# Tuning a helical minibinder against a YtkA-like domain

The target is a YtkA-like domain-containing protein from Hydrogenothermaceae: MKKLYFLMVFIAGFLAFSCTSKEGFKKELSEGDIKVVITSDQPPHVGINKWKLKIYQNGQTVTDAVVKINGYMPPMPGMPEMSFDYPVKKAGDYYQSDVNLSMGGTWQITITVEKGGKTHKLKFGFNL

The starting binder is an 89-residue minibinder: MEREIMEIMMRIEMEYRRHARRLPRRQRRQLRRMLRYMRRDYREFRRTIRELRRERGGRRRERLIREIEEQMLQFMERLYAAFQAILRA

Folding the sequences together gives this model.
């Protein structure tokens, strides 16, 4: 069998696998020795967002933290500021939340991870 | 909870129609923009609730519906307070 065919089959298999695994959304955040990886089947959108959160400390999976998610919308002309807390549940080796992004506009997300008597806040934002 | 949300929205609409003509143009435009956002966000809320009800997923689904209703009620309450502040300015 030619080396080129082996390489093309390997690449095609890898690309097909990668395409099926990357259809949604991934966000990586770090603060101190804490890393949070957020994944979902869809990019952030108005409506219900199903987020999975994998948490690492020094490269090790964390399953014993208290995890909170807050969504904040800053005030805009004619629109009040809003703040929402989203329930977070542990599901085996990851955390999950149904995050309702109830309206279009600017969102600031804060992930709070409490572990070992320390609190870590990791932030990211987007416009919908 | 949906009834309370609708009642606040309808009160905002009624108070706008009743009072906005007496306001300076800048404030009237600000209130009109507020109403536009309110109507859009209420429609999106209704759509989201409707979609969840089609799926009927037991207690977790019902808790999620309640949480979304609570978020919308909070929004309408804060919007009404902001509306009144502009109306009285």
């Amino acid at each position: 069998m030619k080396k080129l065919y082996f390489l093309m089959v390997f690449i095609a298999g890898f690309l097909a696998f990668s395409c099926t695994s990357k259809e949604g959304f991934k966000k990586e955040l770090s603060e101190g020795d804490i890393k949070v990886v957020i994944t979902s089947d869809q990019p952030p959108h108005v409506g219900i967002n199903k987020w999975k959160l994998k948490i690492y400390q020094n490269g090790q999976t964390v399953t014993d933290a208290v995890v909170k998610i807050n969504g904040y919308m800053p005030p805009m002309p004619g629109m009040p500021e809003m703040s929402f807390d989203y329930p977070v549940k542990k599901a085996g080796d990851y955390y999950q939340s149904d995050v309702n992004l109830s309206m279009g506009g600017t969102w600031q997300i804060t992930i709070t991870v409490e572990k070992g008597g320390k609190t870590h806040k990791l932030k990211f934002g987007f416009n919908l | 909870m949906e009834r309370e949300i609708m009642e606040i929205m309808m009160r905002i609409e009624m108070e706008y129609r009743r009072h906005a003509r007496r306001l300076p143009r800048r404030q009237r435009r600000q209130l009109r923009r507020m109403l536009r956002y309110m109507r859009r966000d209420y429609r999106e809320f209704r759509r989201t609730i409707r979609e969840l009800r089609r799926e009927r997923g037991g207690r977790r689904r019902e808790r999620l519906i309640r949480e979304i209703e609570e978020q919308m009620l909070q929004f309408m309450e804060r919007l009404y307070a902001a509306f009144q502040a502009i109306l009285r300015a």

The site on the target combines strands, which carry I48, K50, M82, F84, K89, D98 and N100, with loops that include V46, P87, S102, M103 and the largely nonpolar stretch M76, P77, G78, M79 and P80.

All structures and outcomes here are computed from models of the interface, not measured. Each change is made to the working design, the best so far. At first this is the starting binder, which the prediction cannot place on the target with confidence.

## 1. L79Y

L79 sits in the binder's third helix, with no contacts that can yet be assigned. With tyrosine there, the design comes out behind in the prediction. Its placement is also uncertain, so contacts cannot explain the difference, and leucine stays.

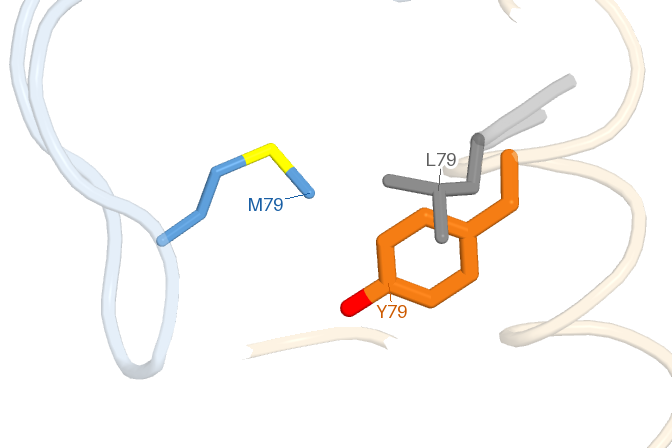
L79Y near target M79, with the old binder laid onto the new pose, the old side chain gray, the new one orange and the target blue. Each close-up shows one of several predicted models, with close polar atoms joined by dashes; only those that persist from model to model count as bonds in the text.

## 2. M72H

M72, also in the third helix, likewise has no assignable partner. Histidine is predicted to boost binding and joins the working design. The binder can now be placed on the target, yet H72 makes no consistent contact with it, so the benefit may be indirect.

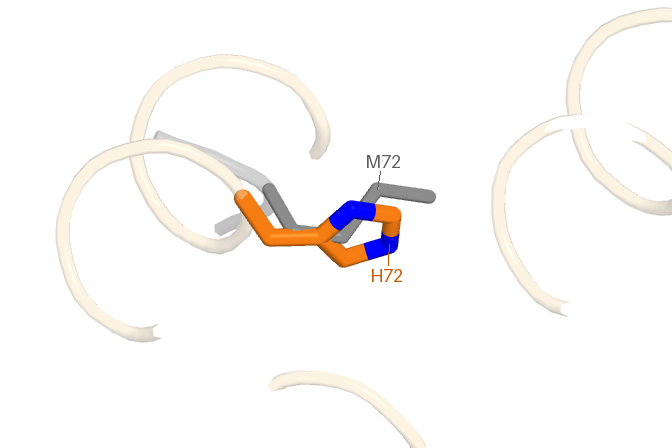
M72H, with no target residue close enough to draw.

## 3. Q30S

In the binder's second helix, Q30 just grazes target G78. The predicted effect of serine is negative, and the binding mode becomes uncertain. Serine favors helices less than glutamine does, which may matter more than the faint contact. Q30 is kept.

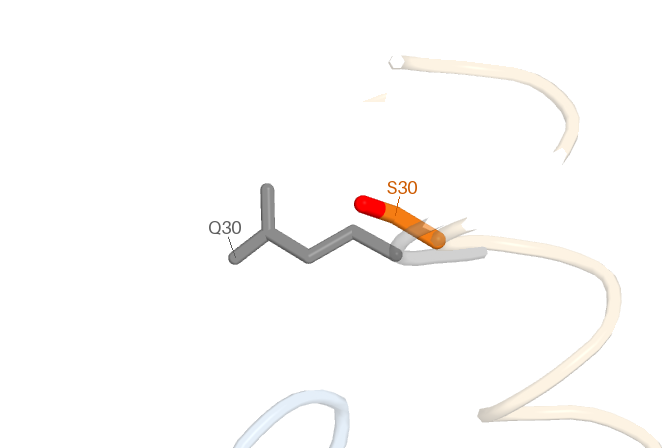
Q30S, with no target residue near enough to show.

## 4. A82L

A82, late in the binder's third helix, rests against target P80. Predicted affinity is higher with leucine, and the change is carried forward. L82 reaches target G78, M79 and P80, while binder Q74 gains packing on target M82 and binder F75 on target P80. A moderately larger, flexible hydrophobic side chain probably fills space along this nonpolar loop.

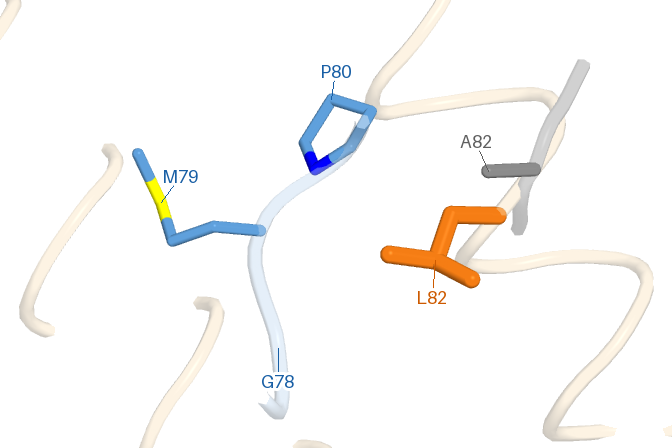
A82L beside target G78, M79 and P80.

## 5. L82F

Binder L82, now lying along target G78, M79 and P80, becomes phenylalanine. This design comes out far behind in the prediction and has no reliable placement. The space that accepts leucine may be too tight for a rigid aromatic ring, so leucine remains.

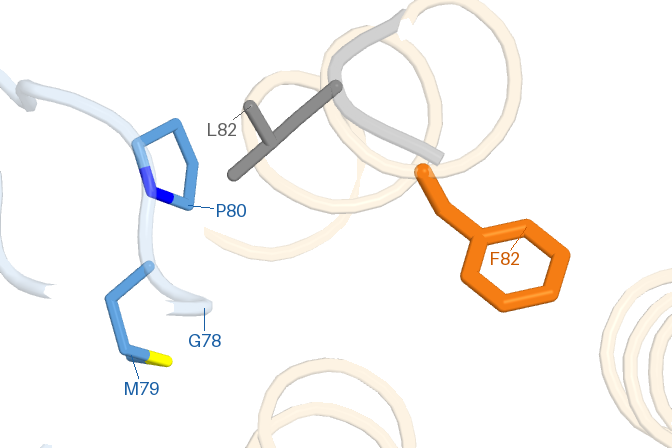
L82F laid onto the earlier design's pose, with target G78, M79 and P80.

## 6. Y37N

From the binder's second helix, Y37 leans on target M79. Asparagine is predicted to diminish binding sharply, and the modelled complex becomes unreliable. Aromatic rings pair well with methionine, and a short polar amide probably cannot supply the same surface. Y37 stays.

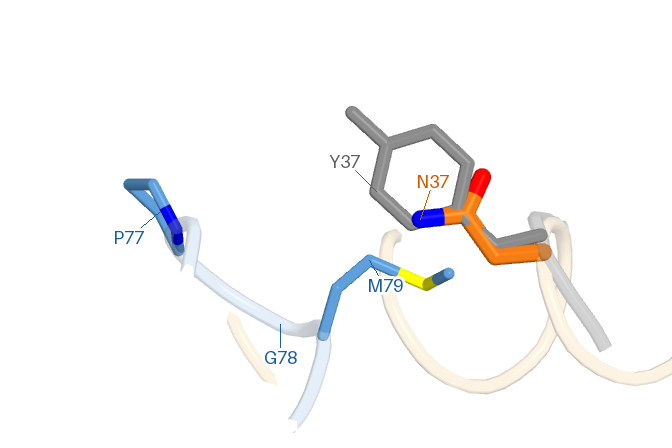
Y37N laid onto the earlier design's pose, with target P77, G78 and M79.

## 7. R60L

R60, in the binder's third helix, forms a salt bridge with target D98 but also lies near the positive charge of target K89. The predicted effect of leucine is positive, and the working design takes it on.

L60 only brushes target K89. Elsewhere, binder Y37 gains packing on target G78 and binder H72 on target S102, while binder F75 leaves target M79. Relief of the charge repulsion plausibly outweighs the lost salt bridge.

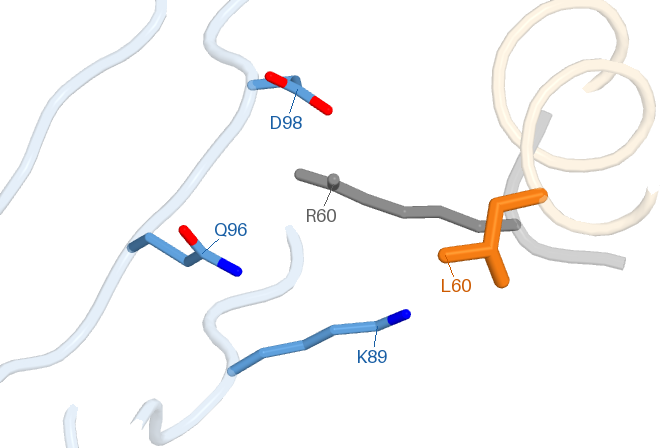
R60L with target K89, Q96 and D98.

## 8. T48I

Binder T48, in the second helix, sits against the target's I48. Isoleucine leaves predicted affinity about the same. It keeps that contact and adds target G47, but the extra nonpolar surface seems to bring little. The working design retains threonine.

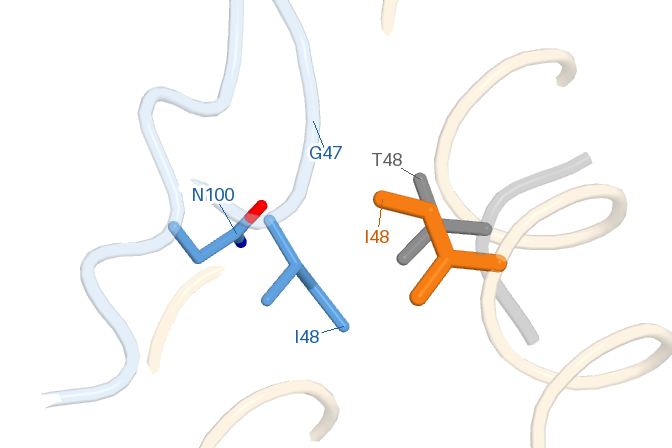
Binder change T48I with target G47, I48 and N100.

## 9. M34L

M34, in the binder's second helix, covers target G78. With leucine, predicted affinity is much lower and the binder has no dependable position. Glycine exposes the loop's backbone, and slender methionine may fit against it in a way that branched leucine cannot. M34 is retained.

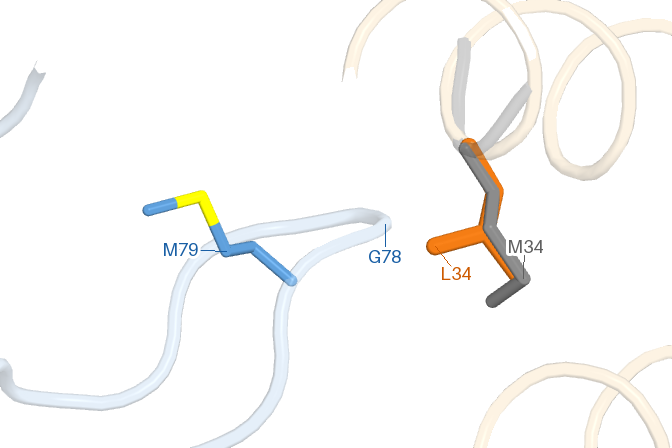
M34L laid onto the earlier design's pose, with target G78 and M79.

## 10. L52R

Toward the end of the binder's second helix, L52 packs against target I48. Arginine puts the design far behind in the prediction and is dropped. No trustworthy arrangement emerges, but a long, charged side chain probably suits this hydrophobic spot poorly, especially with target K50 nearby.

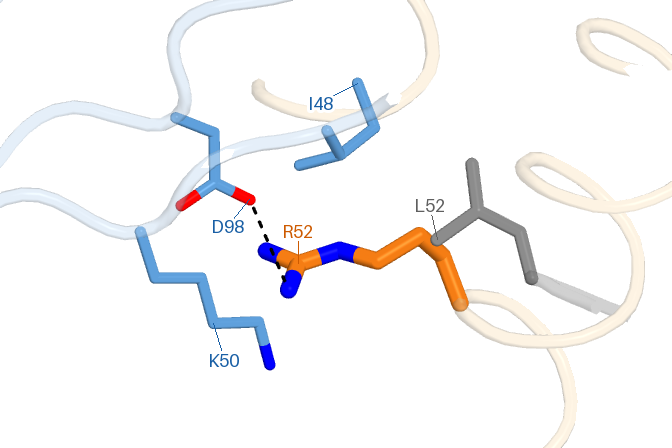
L52R with target I48, K50 and D98.

## 11. R33W

R33, in the binder's second helix, lies against target P77. The predicted effect of tryptophan is strongly negative, so arginine stays.

W33 finds no lasting partner. Binder Y37 leaves target G78, packs on target M103 and hydrogen-bonds to the backbone of target G104, while binder H72 loses target S102. Arginine's flexible stem may fit the proline better than a bulky ring, and the rearranged contacts apparently do not compensate.

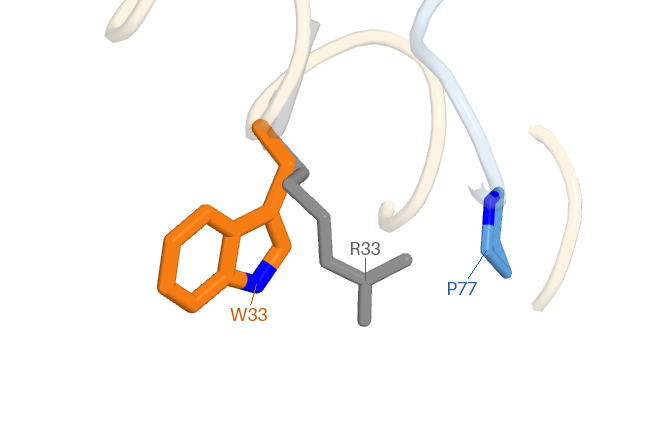
R33W beside target P77.

## 12. L52T

Binder L52, still packed against target I48, now becomes threonine. The design comes out ahead in the prediction and becomes the working design.

T52 only skims target I48. Binder R56 gains a salt bridge to target D98, though it also nears the like charge of target K50. Binder Q71 takes over from binder I68 in packing on target N100, and binder L82 loses target M79. A small, uncharged side chain may let this end of the binder settle differently against the strands.

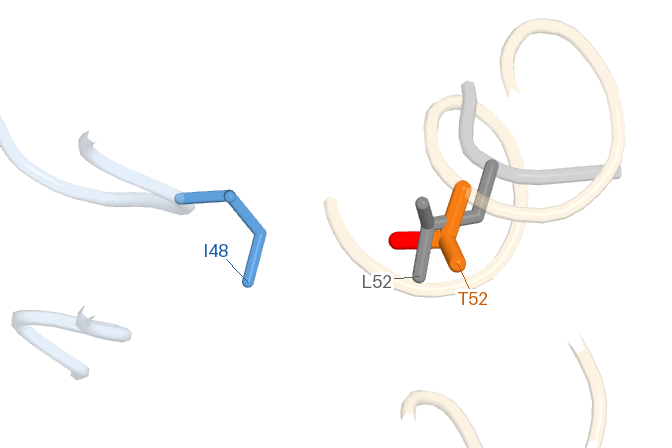
L52T beside target I48.

## 13. T48I

With T52 in place, binder T48 still contacts target I48, and isoleucine is tried again. The predicted effect is essentially neutral, so threonine is kept.

The isoleucine covers target G47 and I48. Binder R47 hydrogen-bonds to the backbone of target V46 and binder H72 to target N100, while binder E55 forms a salt bridge with target K50. Binder R56 loses its bridge to target D98, and the like-charge approaches to target K50 and K89 disappear. These shifts appear to cancel: new contacts need not make a better design.

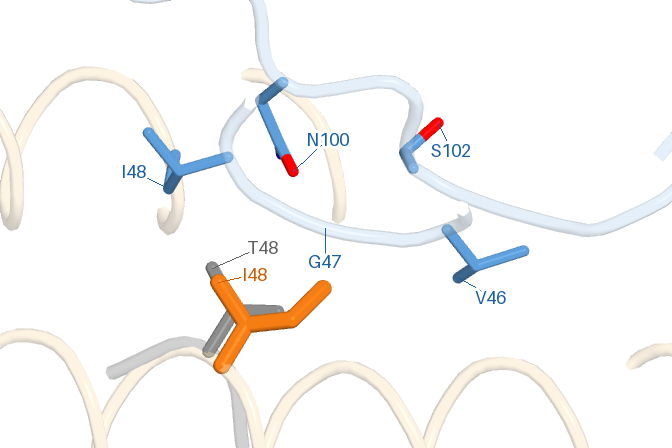
Binder change T48I with target V46, G47, I48, N100 and S102.

## 14. E67K

E67, in the binder's third helix, rests on target P87. Lysine is predicted to diminish binding and is not adopted.

K67 hardly reaches target P87, and binder H72 loses target S102. These losses may outweigh a new salt bridge from binder E55 to target K50, the return of binder L82 to target M79, and the departure of binder R63 from target K89.

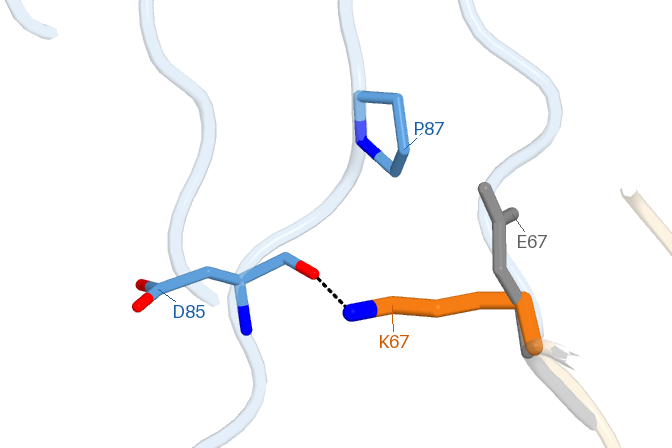
E67K with target D85 and P87.

## 15. R18E

R18, in the binder's first helix, has no regular contact with the target. Glutamate comes out about level in the prediction. It makes no steady contact either, which probably explains why reversing the charge matters so little. R18 remains.

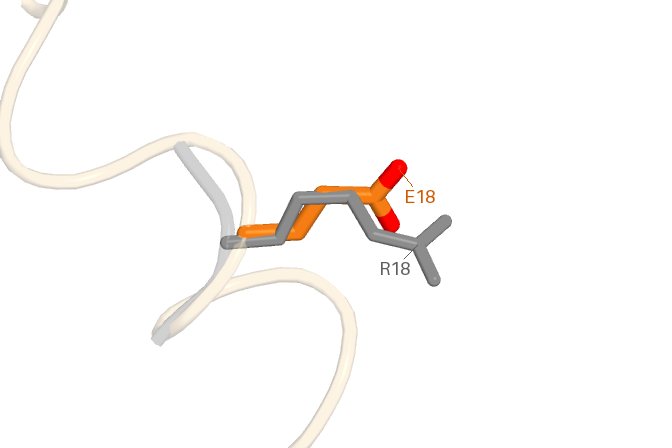
R18E, with no target residue close enough to appear.

## 16. L79Y

In the working design, third-helix L79 lightly touches target G78 and P80. Tyrosine, tried again here, makes predicted affinity far lower and leaves the binder's position unresolved. Its larger ring may crowd the target loop or disturb the binder's own packing. Leucine is kept.

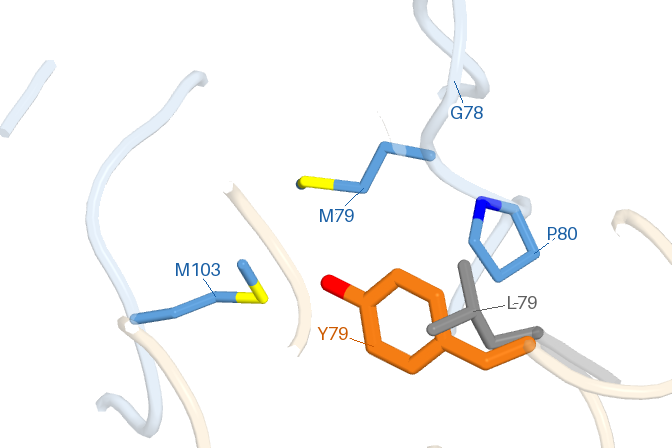
L79Y laid onto the earlier design's pose, with target G78, M79, P80 and M103.

## What this target wants from a binder

The best is design 12, carrying L52T/R60L/M72H/A82L. It comes out far ahead of the start in the prediction, and its interface is modelled with confidence.

Its sequence is: MEREIMEIMMRIEMEYRRHARRLPRRQRRQLRRMLRYMRRDYREFRRTIRETRRERGGRLRERLIREIEEQHLQFMERLYALFQAILRA

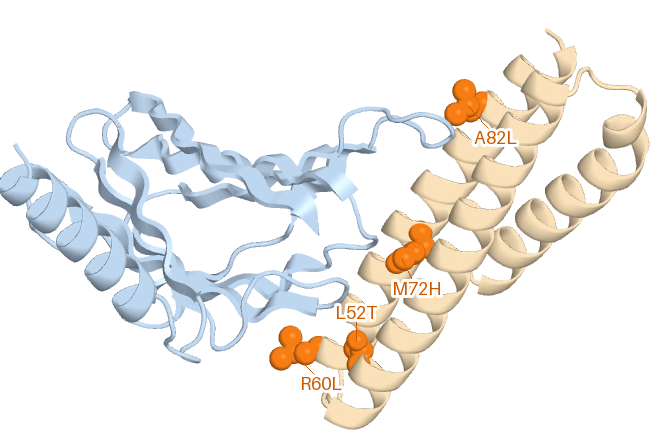
The final complex, with the target pale blue, the binder pale orange and the side chains of L52T/R60L/M72H/A82L as orange spheres.

The predictions favor closely fitted packing around the target loop from P77 to P80. Binder R33, M34 and Y37 meet it from the second helix, and F75, R78 and L82 from the third. The preferred side chains are long and flexible at 33 and 34, aromatic at 37, and leucine at 79 and 82.

Along the strands, binder Q71 and Q74 both pack on target F84 and hydrogen-bond to target N100 and the backbone of target S83, respectively, although neither glutamine is varied here. Binder T48 and I68 cover target I48, while binder E67 and H72 meet target loop residues P87 and S102. In the binder, the predictions favor small, neutral threonine at 52, uncharged leucine at 60, glutamate at 67 and histidine at 72, and they accept threonine or isoleucine at 48.

They argue against aromatic rings at binder positions 33, 79 and 82, leucine at 34, short polar replacements at 30 and 37, and positive charge at 52, 60 and 67.